# Reading the interface of a minibinder against a chemotaxis methyltransferase

The target is the chemotaxis protein methyltransferase from Azospirillum, possibly a single domain of it.

Target sequence: MPRTLNGAGALKSIHLDEGDFRFVAELARQRTGIQLNDSKRGLVQSRLVKRLRALNLSTIGEYIGLLRSPRGETEMVSLLNALTTNVTAFYRERHHFAHLTEAVVEPWRAQGGGRLRLWSAACSTGEEPYTLALTLLKAAPDAGRLGARILATDLDTGALDRAEAGVYRGEAVRDAVPPDLRRHFRPHDDSRVTVGPEPRALVSFGHLNLLERWPVNGPFDAIFCRNVMIYFDRETKTTLCRRLAALLRPGGFLYLGHSESLLDRRIPLRPIGGTIYERVPSEGEV

Starting binder, the first baseline: MTKLKKEALKVAEELLEIIENGGTEEEAREVYDEFMRKVRRLIKNSDDEESKISEDQLETIYDIEDDADFMISGDEDWLNVAIDLEGLVLQ

Backbone model:
Amino acid sequence: MPRTLNGAGALKSIHLDEGDFRFVAELARQRTGIQLNDSKRGLVQSRLVKRLRALNLSTIGEYIGLLRSPRGETEMVSLLNALTTNVTAFYRERHHFAHLTEAVVEPWRAQGGGRLRLWSAACSTGEEPYTLALTLLKAAPDAGRLGARILATDLDTGALDRAEAGVYRGEAVRDAVPPDLRRHFRPHDDSRVTVGPEPRALVSFGHLNLLERWPVNGPFDAIFCRNVMIYFDRETKTTLCRRLAALLRPGGFLYLGHSESLLDRRIPLRPIGGTIYERVPSEGEV
Amino acid sequence: MTKLKKEALKVAEELLEIIENGGTEEEAREVYDEFMRKVRRLIKNSDDEESKISEDQLETIYDIEDDADFMISGDEDWLNVAIDLEGLVLQ
Repeated sequence: MPRTLNGAGALKSIHLDEGDFRFVAELARQRTGIQLNDSKRGLVQSRLVKRLRALNLSTIGEYIGLLRSPRGETEMVSLLNALTTNVTAFYRERHHFAHLTEAVVEPWRAQGGGRLRLWSAACSTGEEPYTLALTLLKAAPDAGRLGARILATDLDTGALDRAEAGVYRGEAVRDAVPPDLRRHFRPHDDSRVTVGPEPRALVSFGHLNLLERWPVNGPFDAIFCRNVMIYFDRETKTTLCRRLAALLRPGGFLYLGHSESLLDRRIPLRPIGGTIYERVPSEGEV
Repeated sequence: MTKLKKEALKVAEELLEIIENGGTEEEAREVYDEFMRKVRRLIKNSDDEESKISEDQLETIYDIEDDADFMISGDEDWLNVAIDLEGLVLQ
């Protein structure tokens, strides 16, 4: 039997006026550096209204009140994620994957494989962990059998559902993925492709809040924690980086987003350049 | 108003009417499928100024497809599709 739809009641009354748009645009700029100009007004409105619906709020004023409250920090992250989701891409910040290839993957392959663990700690809709999988498969078509695994986590369960579905626009793949790796995608429909079985087999997705305890036991050879720390204050960033460093193997690498530089020397992470940090060995780890 | 905006407005109004009047999932899907067929034709014919689709509009079209393709709850997800279509009219 066909499903019957219900419940459109107050939808027509939710409208993003100029003042509210400017408030959200300035908030996004201050917190993420992203500029939301007038050509994005419709996009901002649709994503904001969907946040209101997720929270059962009826007005933008109520939502802004929530954002300003002491408990608004969690929703601030959700809002900023919603406003920035389509800036993620395959091979975003290509120099990170070039470094990973040279410093981690090629040496691992040259020694005949073994345990290799990568973590995409804010994986969003999955482009990052699948890029890690493609990086591994380029070096070793049998990477999974050789012992490589990728953990991909995010707070946003909707983003994780899309990442697990692994369906992307064909042009997004053609624009970003090297031609010799496009064979790892299969047609989905006229305009979209799906990730093939080999990259999927390397990635395990999980829900994880970076600000809570982690049911994750490392050690990892590389951690990607990109474009998420811009939401956090300095103390929270420092604590998070310390926890990430503790899960890295000595000599492993932490990759941060281009606007997420780490300057706290108490953390055993040595900058390599390009927002790449090497885990410094501690005494006794030799 | 461009062909895309005219069609988006029409479809948003049709979806909202279906939702408000207790219409079926099948009725909403048919309206959405017809919209997407027209969008694909507009993309193929993008040399015409009335058929132009901007990058920001394409981004919203991707949100529309995602909301329709990864539906978890029928009426809530069709409301999200309508919300996206209204956003598309503003771009």

The structures and the effects on binding described here are all computed from modelled interfaces, and no experiment has confirmed any of them.

## Helix 4 over K50 and R53

The first variant carries two replacements in the binder's helix 4, I83->L and L90->E. Predicted binding is weaker, and the baseline stays. In the baseline, binder I83 sits among target L11, S46, V49, K50 and R53, while binder L90 rests on target G42. The variant has no reliably modelled placement, so its new contacts cannot be read. One plausible reason is that E90 puts a charge where a nonpolar side chain had been, but I83->L may also contribute.

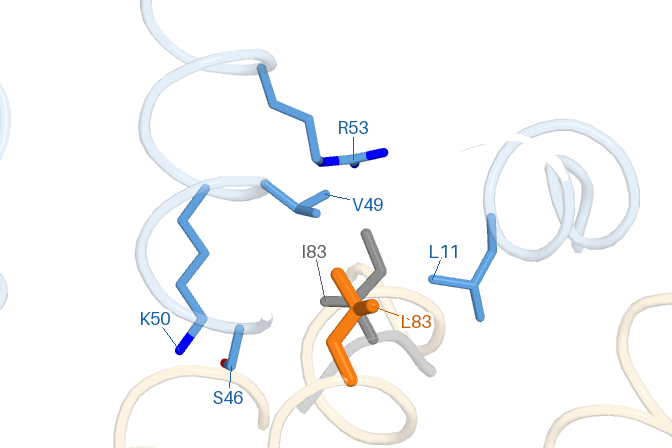
Close-up of I83->L with target L11, S46, V49, K50 and R53; in all close-ups the old side chain is gray, the new one orange and the target's residues blue. Only one of the repeated predictions is pictured each time, with dashes for its possible hydrogen bonds; the text goes by what most predictions agree on, which may be fewer bonds.

The next variant joins E20->A in helix 1 to D84->N in helix 4. It too is predicted to bind less well than the baseline, which is kept. Binder E20 makes only slight contact with target A8, whereas binder D84 forms a salt bridge with target K50. Asparagine has no charge, so losing that attraction is a likely part of the cost. The modelled pose is too uncertain to show what N84 does instead.

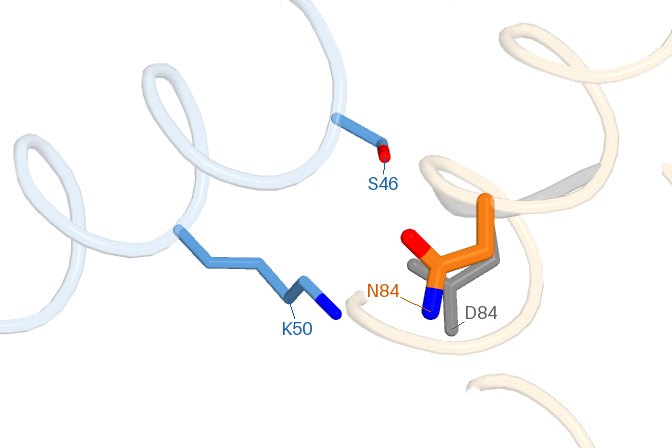
Close-up of D84->N near target S46 and K50, with the variant laid onto the earlier design's pose.

## The helix 2 start, helix 3 and the helix 4 ends

E25->Q, at the start of helix 2, comes with E76->D, near the start of helix 4. Predicted binding is essentially unchanged, and the baseline is not replaced. Binder E25 shares a backbone-to-backbone hydrogen bond with target R3; Q25 packs against R3 instead. The backbone of binder E76 bonds to target R53, a link that D76 lacks, leaving only a slight touch on target L5. Neighboring D75 also loses its contacts with target L5 and N6, while the backbone of binder G74 gains a hydrogen bond to R3. The new contacts at R3 may offset some of these losses.

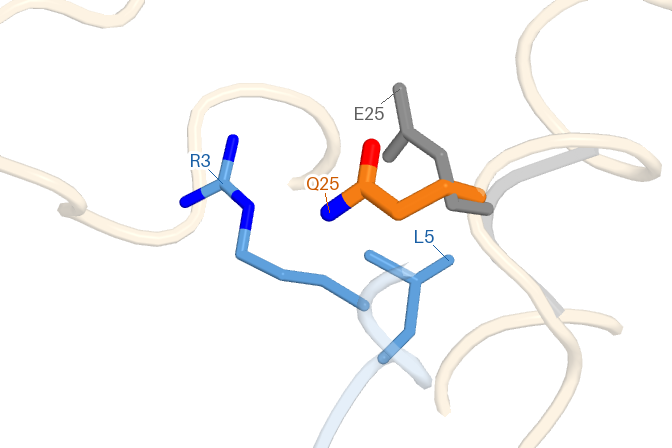
Close-up of E25->Q with target R3 and L5, the old binder laid onto the new pose.

Y62->Q in helix 3 and L90->F near the end of helix 4 make up the following variant. Predicted binding is weaker, so the baseline carries on. Binder Y62 packs against target R169, and binder L90 against target G42. With no dependable pose for the variant, neither new side chain can be assigned a contact. Phenylalanine is bulkier than leucine and may fit less well at position 90, though this pair cannot separate that effect from the loss of the tyrosine.

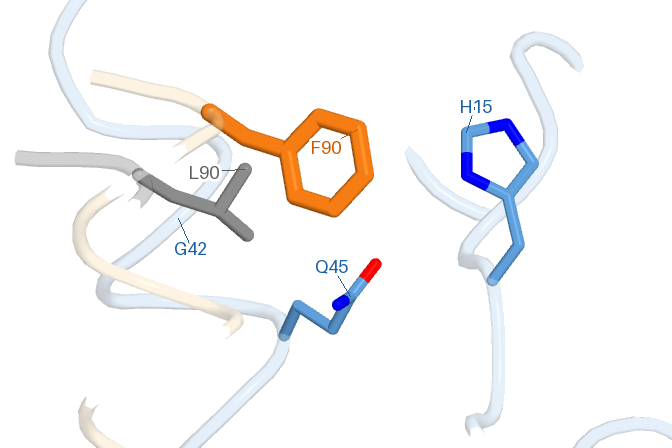
Close-up of L90->F with target H15, G42 and Q45.

Two helix 4 residues change together next: N80->D and I83->K. The result is weaker predicted binding, and the baseline remains in place. Binder N80 packs on target K50 and hydrogen-bonds to target R53, while I83 covers L11, S46, V49, K50 and R53. Lysine at position 83 brings a positive charge toward a patch that already holds K50 and R53, so repulsion is a reasonable inference. The variant's placement is unreliable, and the share owed to N80->D is unknown.

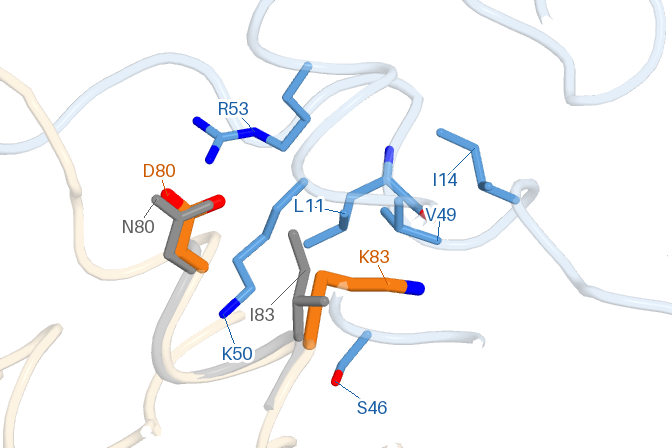
Close-up of I83->K and N80->D with target L11, I14, S46, V49, K50 and R53, the variant laid onto the earlier design's pose.

Y62->Q returns, this time with G23->I in the loop before helix 2. Predicted binding is about level with the baseline, which is retained. The backbone bond between binder G23 and target L5 disappears, and I23 finds no lasting contact. Q62 only grazes target R169, where Y62 had packed. Contacts from binder I19, E25 and D75 to target A8, R3 and L5 are lost as well, and the one gain is binder D56 packing on target K40. These contacts do not explain why the prediction holds steady. They do show that Y62->Q can be tolerated in at least one setting.

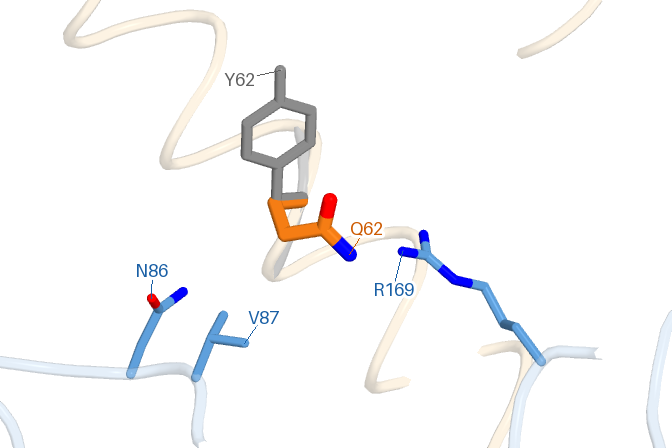
Close-up of Y62->Q with target N86, V87 and R169, the old binder laid onto the new pose.

D75->E and I83->M, both in helix 4, form another pair. Predicted binding is weaker than the baseline's, and neither replacement is kept. Binder D75 packs on target L5 and N6, and its side chain hydrogen-bonds to the backbone of N6. I83 holds its place among L11, S46, V49, K50 and R53. Methionine is also nonpolar, so a change in side-chain shape may matter more here than polarity. Again the pose is unsettled and the two effects cannot be separated.

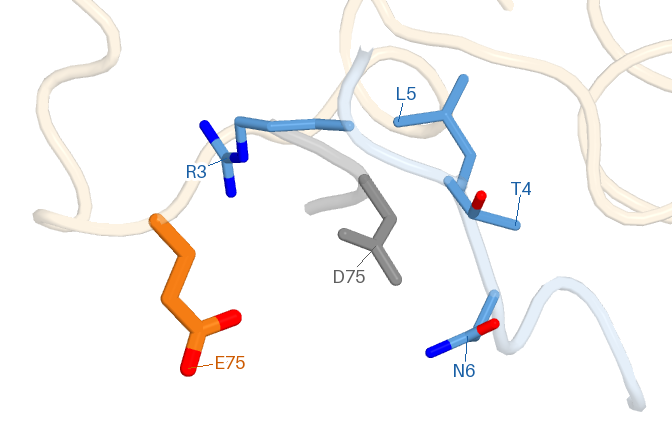
Close-up of D75->E with target R3, T4, L5 and N6, the variant laid onto the earlier design's pose.

## Helix 3 against G42, L43 and I230

T60->I in the middle of helix 3 is combined with E86->Y in helix 4. Predicted binding is far stronger, and this variant becomes the new baseline. Binder T60 had only brushed target L43; I60 packs on both G42 and L43. Binder E86 had no steady partner, and Y86 now lightly touches target K12. Binder Q91 also gains a side-chain hydrogen bond to the backbone of target S39 and packs on K40. Some contacts at the other edge go, including the backbone bonds from binder G23 and E25. The likely gain is a nonpolar side chain against L43, although Y86 may share in it.

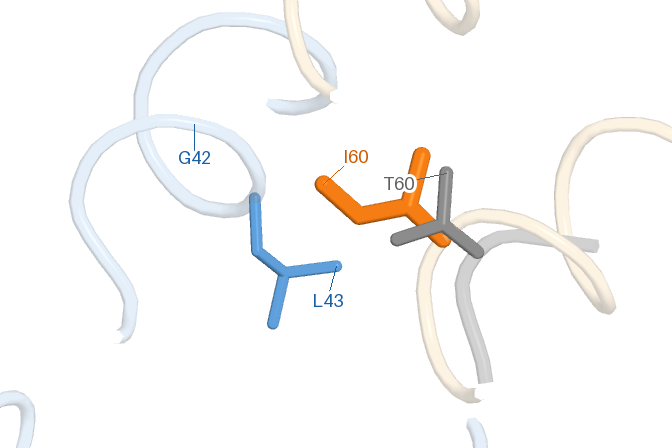
Close-up of T60->I with target G42 and L43.

On that baseline, E59->L in helix 3 is paired with F70->K in the loop that follows. Predicted binding is stronger again, and both replacements are carried forward. Binder E59 had a salt bridge with target K40 and packed on L43; L59 gives up the charge pairing and packs on L43 and I230. F70 had barely met target R162 and V167, and K70 has no steady contact. The whole pose shifts, bringing binder L58 to target H258, Y62 to R92 and D66 to V87. Leucine suits the nonpolar L43 and I230, which may outweigh the lost salt bridge.

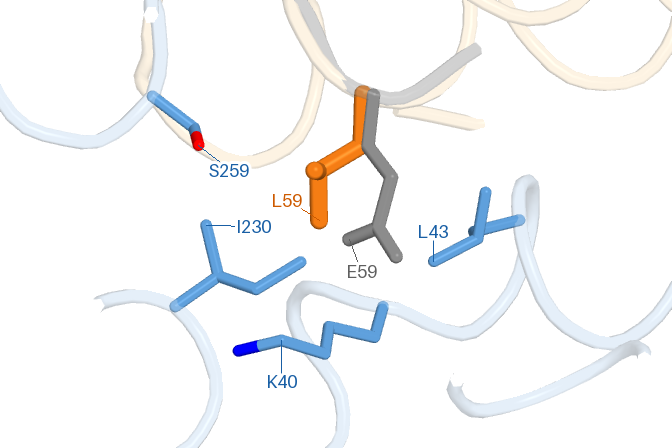
Close-up of E59->L with target K40, L43, I230 and S259, the old binder laid onto the new pose.

## The helix 3 rim near V87, R92 and S259

Y62->R and D66->E lie one turn apart on helix 3. Predicted binding hardly moves, and the baseline stands. Binder Y62 packs on target R92, but R62 has no steady contact. D66 packs on target V87, whereas E66 forms a salt bridge with target R162. L59 adds a contact with target N86, and L58 loses H258. The new pairing of opposite charges at R162 may compensate for the contacts lost.

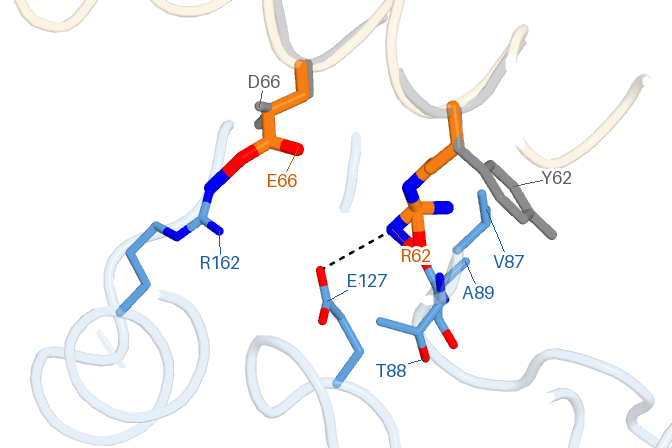
Close-up of Y62->R and D66->E with target V87, T88, A89, E127 and R162, the old binder laid onto the new pose.

At the start of helix 3, E55->I appears alongside a second use of D84->N in helix 4. Predicted binding is far weaker, and the baseline is unchanged. Binder E55 packs on target S259, a contact that I55 does not keep, and L58 also leaves target H258. N84 hydrogen-bonds to target S46 in place of the salt bridge between D84 and K50. A neutral hydrogen bond may be a poor exchange for that charge pairing, but the fault cannot be pinned on either replacement alone.

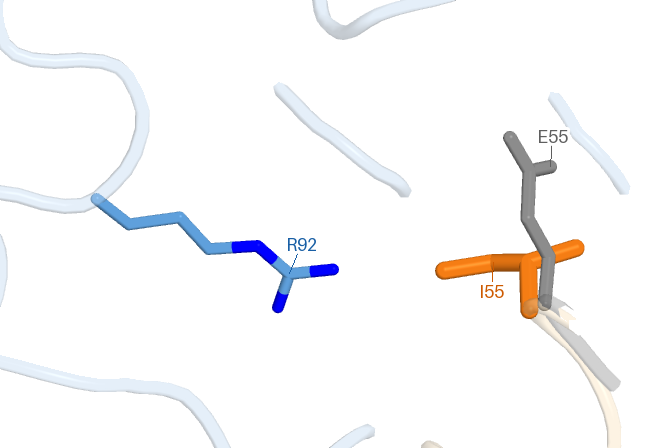
Close-up of E55->I with target R92, the old binder laid onto the new pose.

## The L43 contact and its neighbors

I60->Y in helix 3 and Y86->R in helix 4 revisit two positions already changed. Predicted binding is weaker, so I60 and Y86 remain. Y60 still packs on target L43 and its side chain bonds to that residue's backbone, but contact with G42 is gone. R86 keeps the packing on target L11 while placing a positive charge close to target K12. That like charge is a probable drawback. The pose also shifts, and binder L16, L58 and L59 lose K12, H258 and I230 respectively.

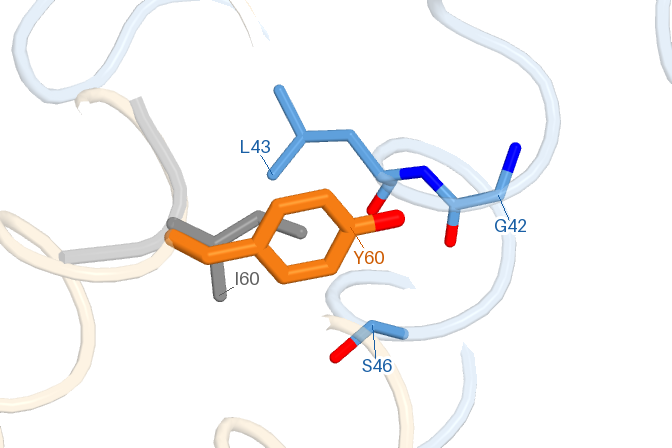
Close-up of I60->Y with target G42, L43 and S46, the old binder laid onto the new pose.

L59->F in helix 3 is next, together with L79->Q in helix 4. Predicted binding is weaker, and the baseline holds. F59 keeps L59's contacts with target L43 and I230 and adds N86. Q79 packs on target R53 and hydrogen-bonds both to R53 and to the backbone of N6, where L79 had packed on both residues. Elsewhere, D56 stops packing on K40, I83 on R53 and Y86 on L11. The larger ring at position 59 may disturb its surroundings, since its own contacts do not account for the loss.

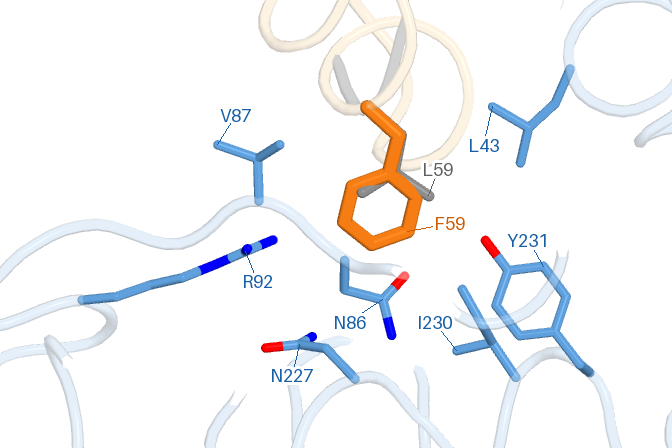
Close-up of L59->F with target L43, N86, V87, R92, N227, I230 and Y231, the old binder laid onto the new pose.

The same L59->F then appears with D66->V, also in helix 3. Predicted binding is again weaker, and L59 and D66 are retained. F59 makes the same contacts with target L43, N86 and I230, while V66 loses D66's contact with V87. The packing of D56 on K40 and of I83 on R53 disappears here too. Because phenylalanine is shared by both variants, its size is a reasonable suspect, though neither variant tests it alone.

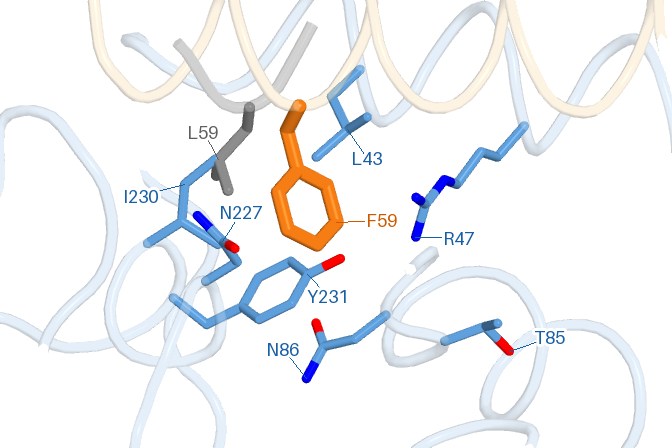
Close-up of L59->F with target L43, R47, T85, N86, N227, I230 and Y231.

## From S39 and K40 to S259

E55->P and D56->E are adjacent at the start of helix 3. Predicted binding is about the same, and the baseline is kept. P55 still packs on target S259 and adds I230. D56 has a hydrogen bond to target S39 and a salt bridge with K40; E56 keeps only the salt bridge and packs on I230. The backbone of binder I53 also bonds to S259, and L59 reaches N86 and N227. Preserving the negative charge opposite K40 may help this variant hold level.

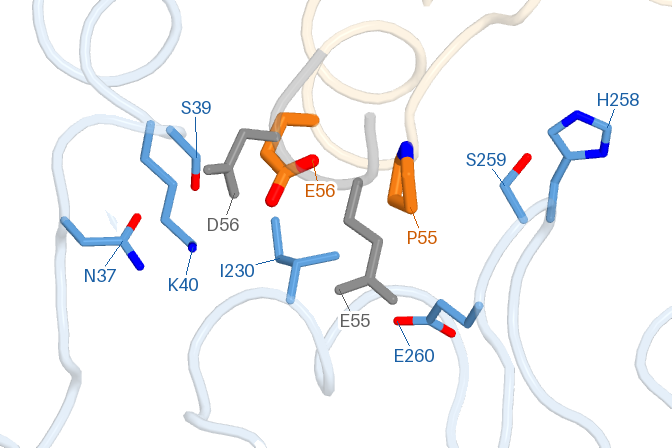
Close-up of E55->P and D56->E with target N37, S39, K40, I230, H258, S259 and E260.

L59->I in helix 3 joins Q91->H at the binder's C-terminus. Predicted binding is far weaker, and neither replacement is adopted. I59 still packs on target L43 but loses I230. H91 keeps its side-chain bond to the backbone of S39 and its packing on K40, yet loses both kinds of contact with G42. Binder E65 gains a salt bridge with target R169, but L58, Y62 and D66 lose H258, R92 and V87. Reduced nonpolar contact at I230 may be part of the cost.

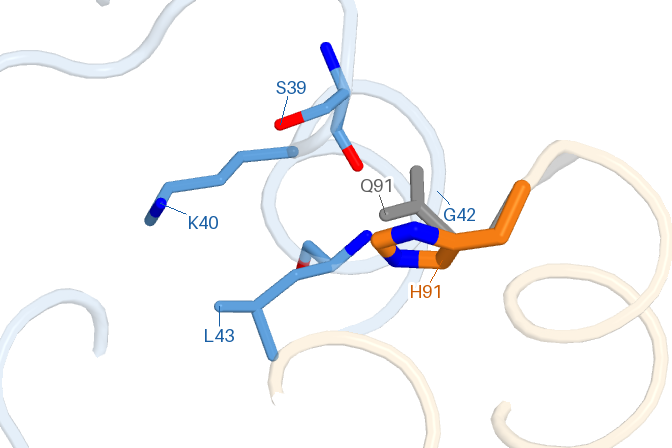
Close-up of Q91->H with target S39, K40, G42 and L43, the old binder laid onto the new pose.

E55->Q and Y62->R, both in helix 3, are combined in another variant. Predicted binding is practically unchanged, and the baseline remains. Q55 exchanges the contact with target S259 for a hydrogen bond to D175. R62 packs on target N86 and R169, despite carrying the same charge as R169. The pose shifts, and L58, L59 and D66 lose H258, I230 and V87. The contacts alone do not explain why these losses cost so little.

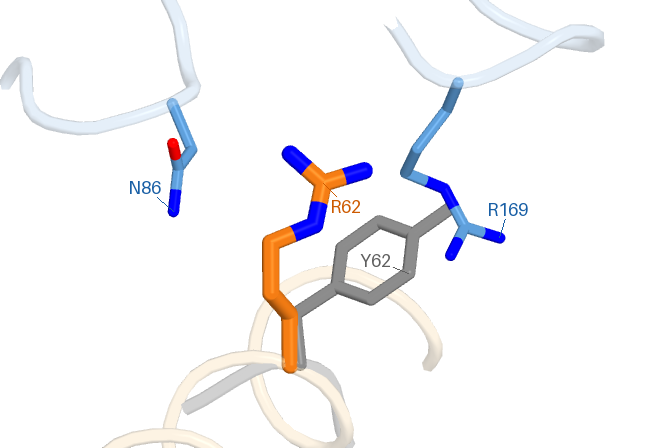
Close-up of Y62->R with target N86 and R169, the old binder laid onto the new pose.

## The resulting design

The best design is the baseline carrying T60->I, E86->Y, E59->L and F70->K. Its predicted binding is far stronger than the starting binder's, and its modelled interface is confident.

Final binder sequence: MTKLKKEALKVAEELLEIIENGGTEEEAREVYDEFMRKVRRLIKNSDDEESKISEDQLLIIYDIEDDADKMISGDEDWLNVAIDLYGLVLQ

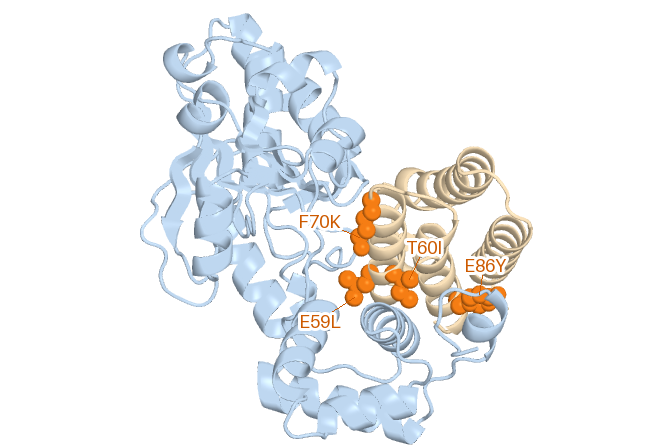
The whole final complex, with the target pale blue, the binder pale orange and the side chains that differ from the start shown as orange spheres.

## What this target wants from a binder

The predictions favor a nonpolar center on helix 3. Position 60 does best with isoleucine against target G42 and L43, and position 59 with leucine against L43 and I230. At 59, both phenylalanine and isoleucine accompany weaker predictions, so being nonpolar is not enough, and extra contacts do not guarantee a gain.

On helix 4, the predictions favor isoleucine at 83, among L11, S46, V49, K50 and R53. Leucine, methionine and lysine all appear in weaker variants. Leucine at 90 is likewise preferred over glutamate or phenylalanine. Each of these replacements had a partner, so the size of its own effect remains open.

Around this core, acids suit the target's basic residues. D84 faces K50, and both variants with asparagine there are weaker. At 56, either aspartate or glutamate can pair with K40. D63 and D67 pair with R47 and K50 in the final model, though neither was varied. A polar glutamine at 91 reaches the backbone of S39 and G42, and tyrosine at 86 packs on L11.

Position 62 appears tolerant, since glutamine and arginine each occur in variants that hold level. Position 55 accepts proline or glutamine in the pairs seen, while isoleucine there remains in doubt.

The predictions advise against adding positive charge near K12, K50 or R53, removing the acid opposite K50, or changing the shape of the side chains at 59 and 83 without a test of each replacement by itself.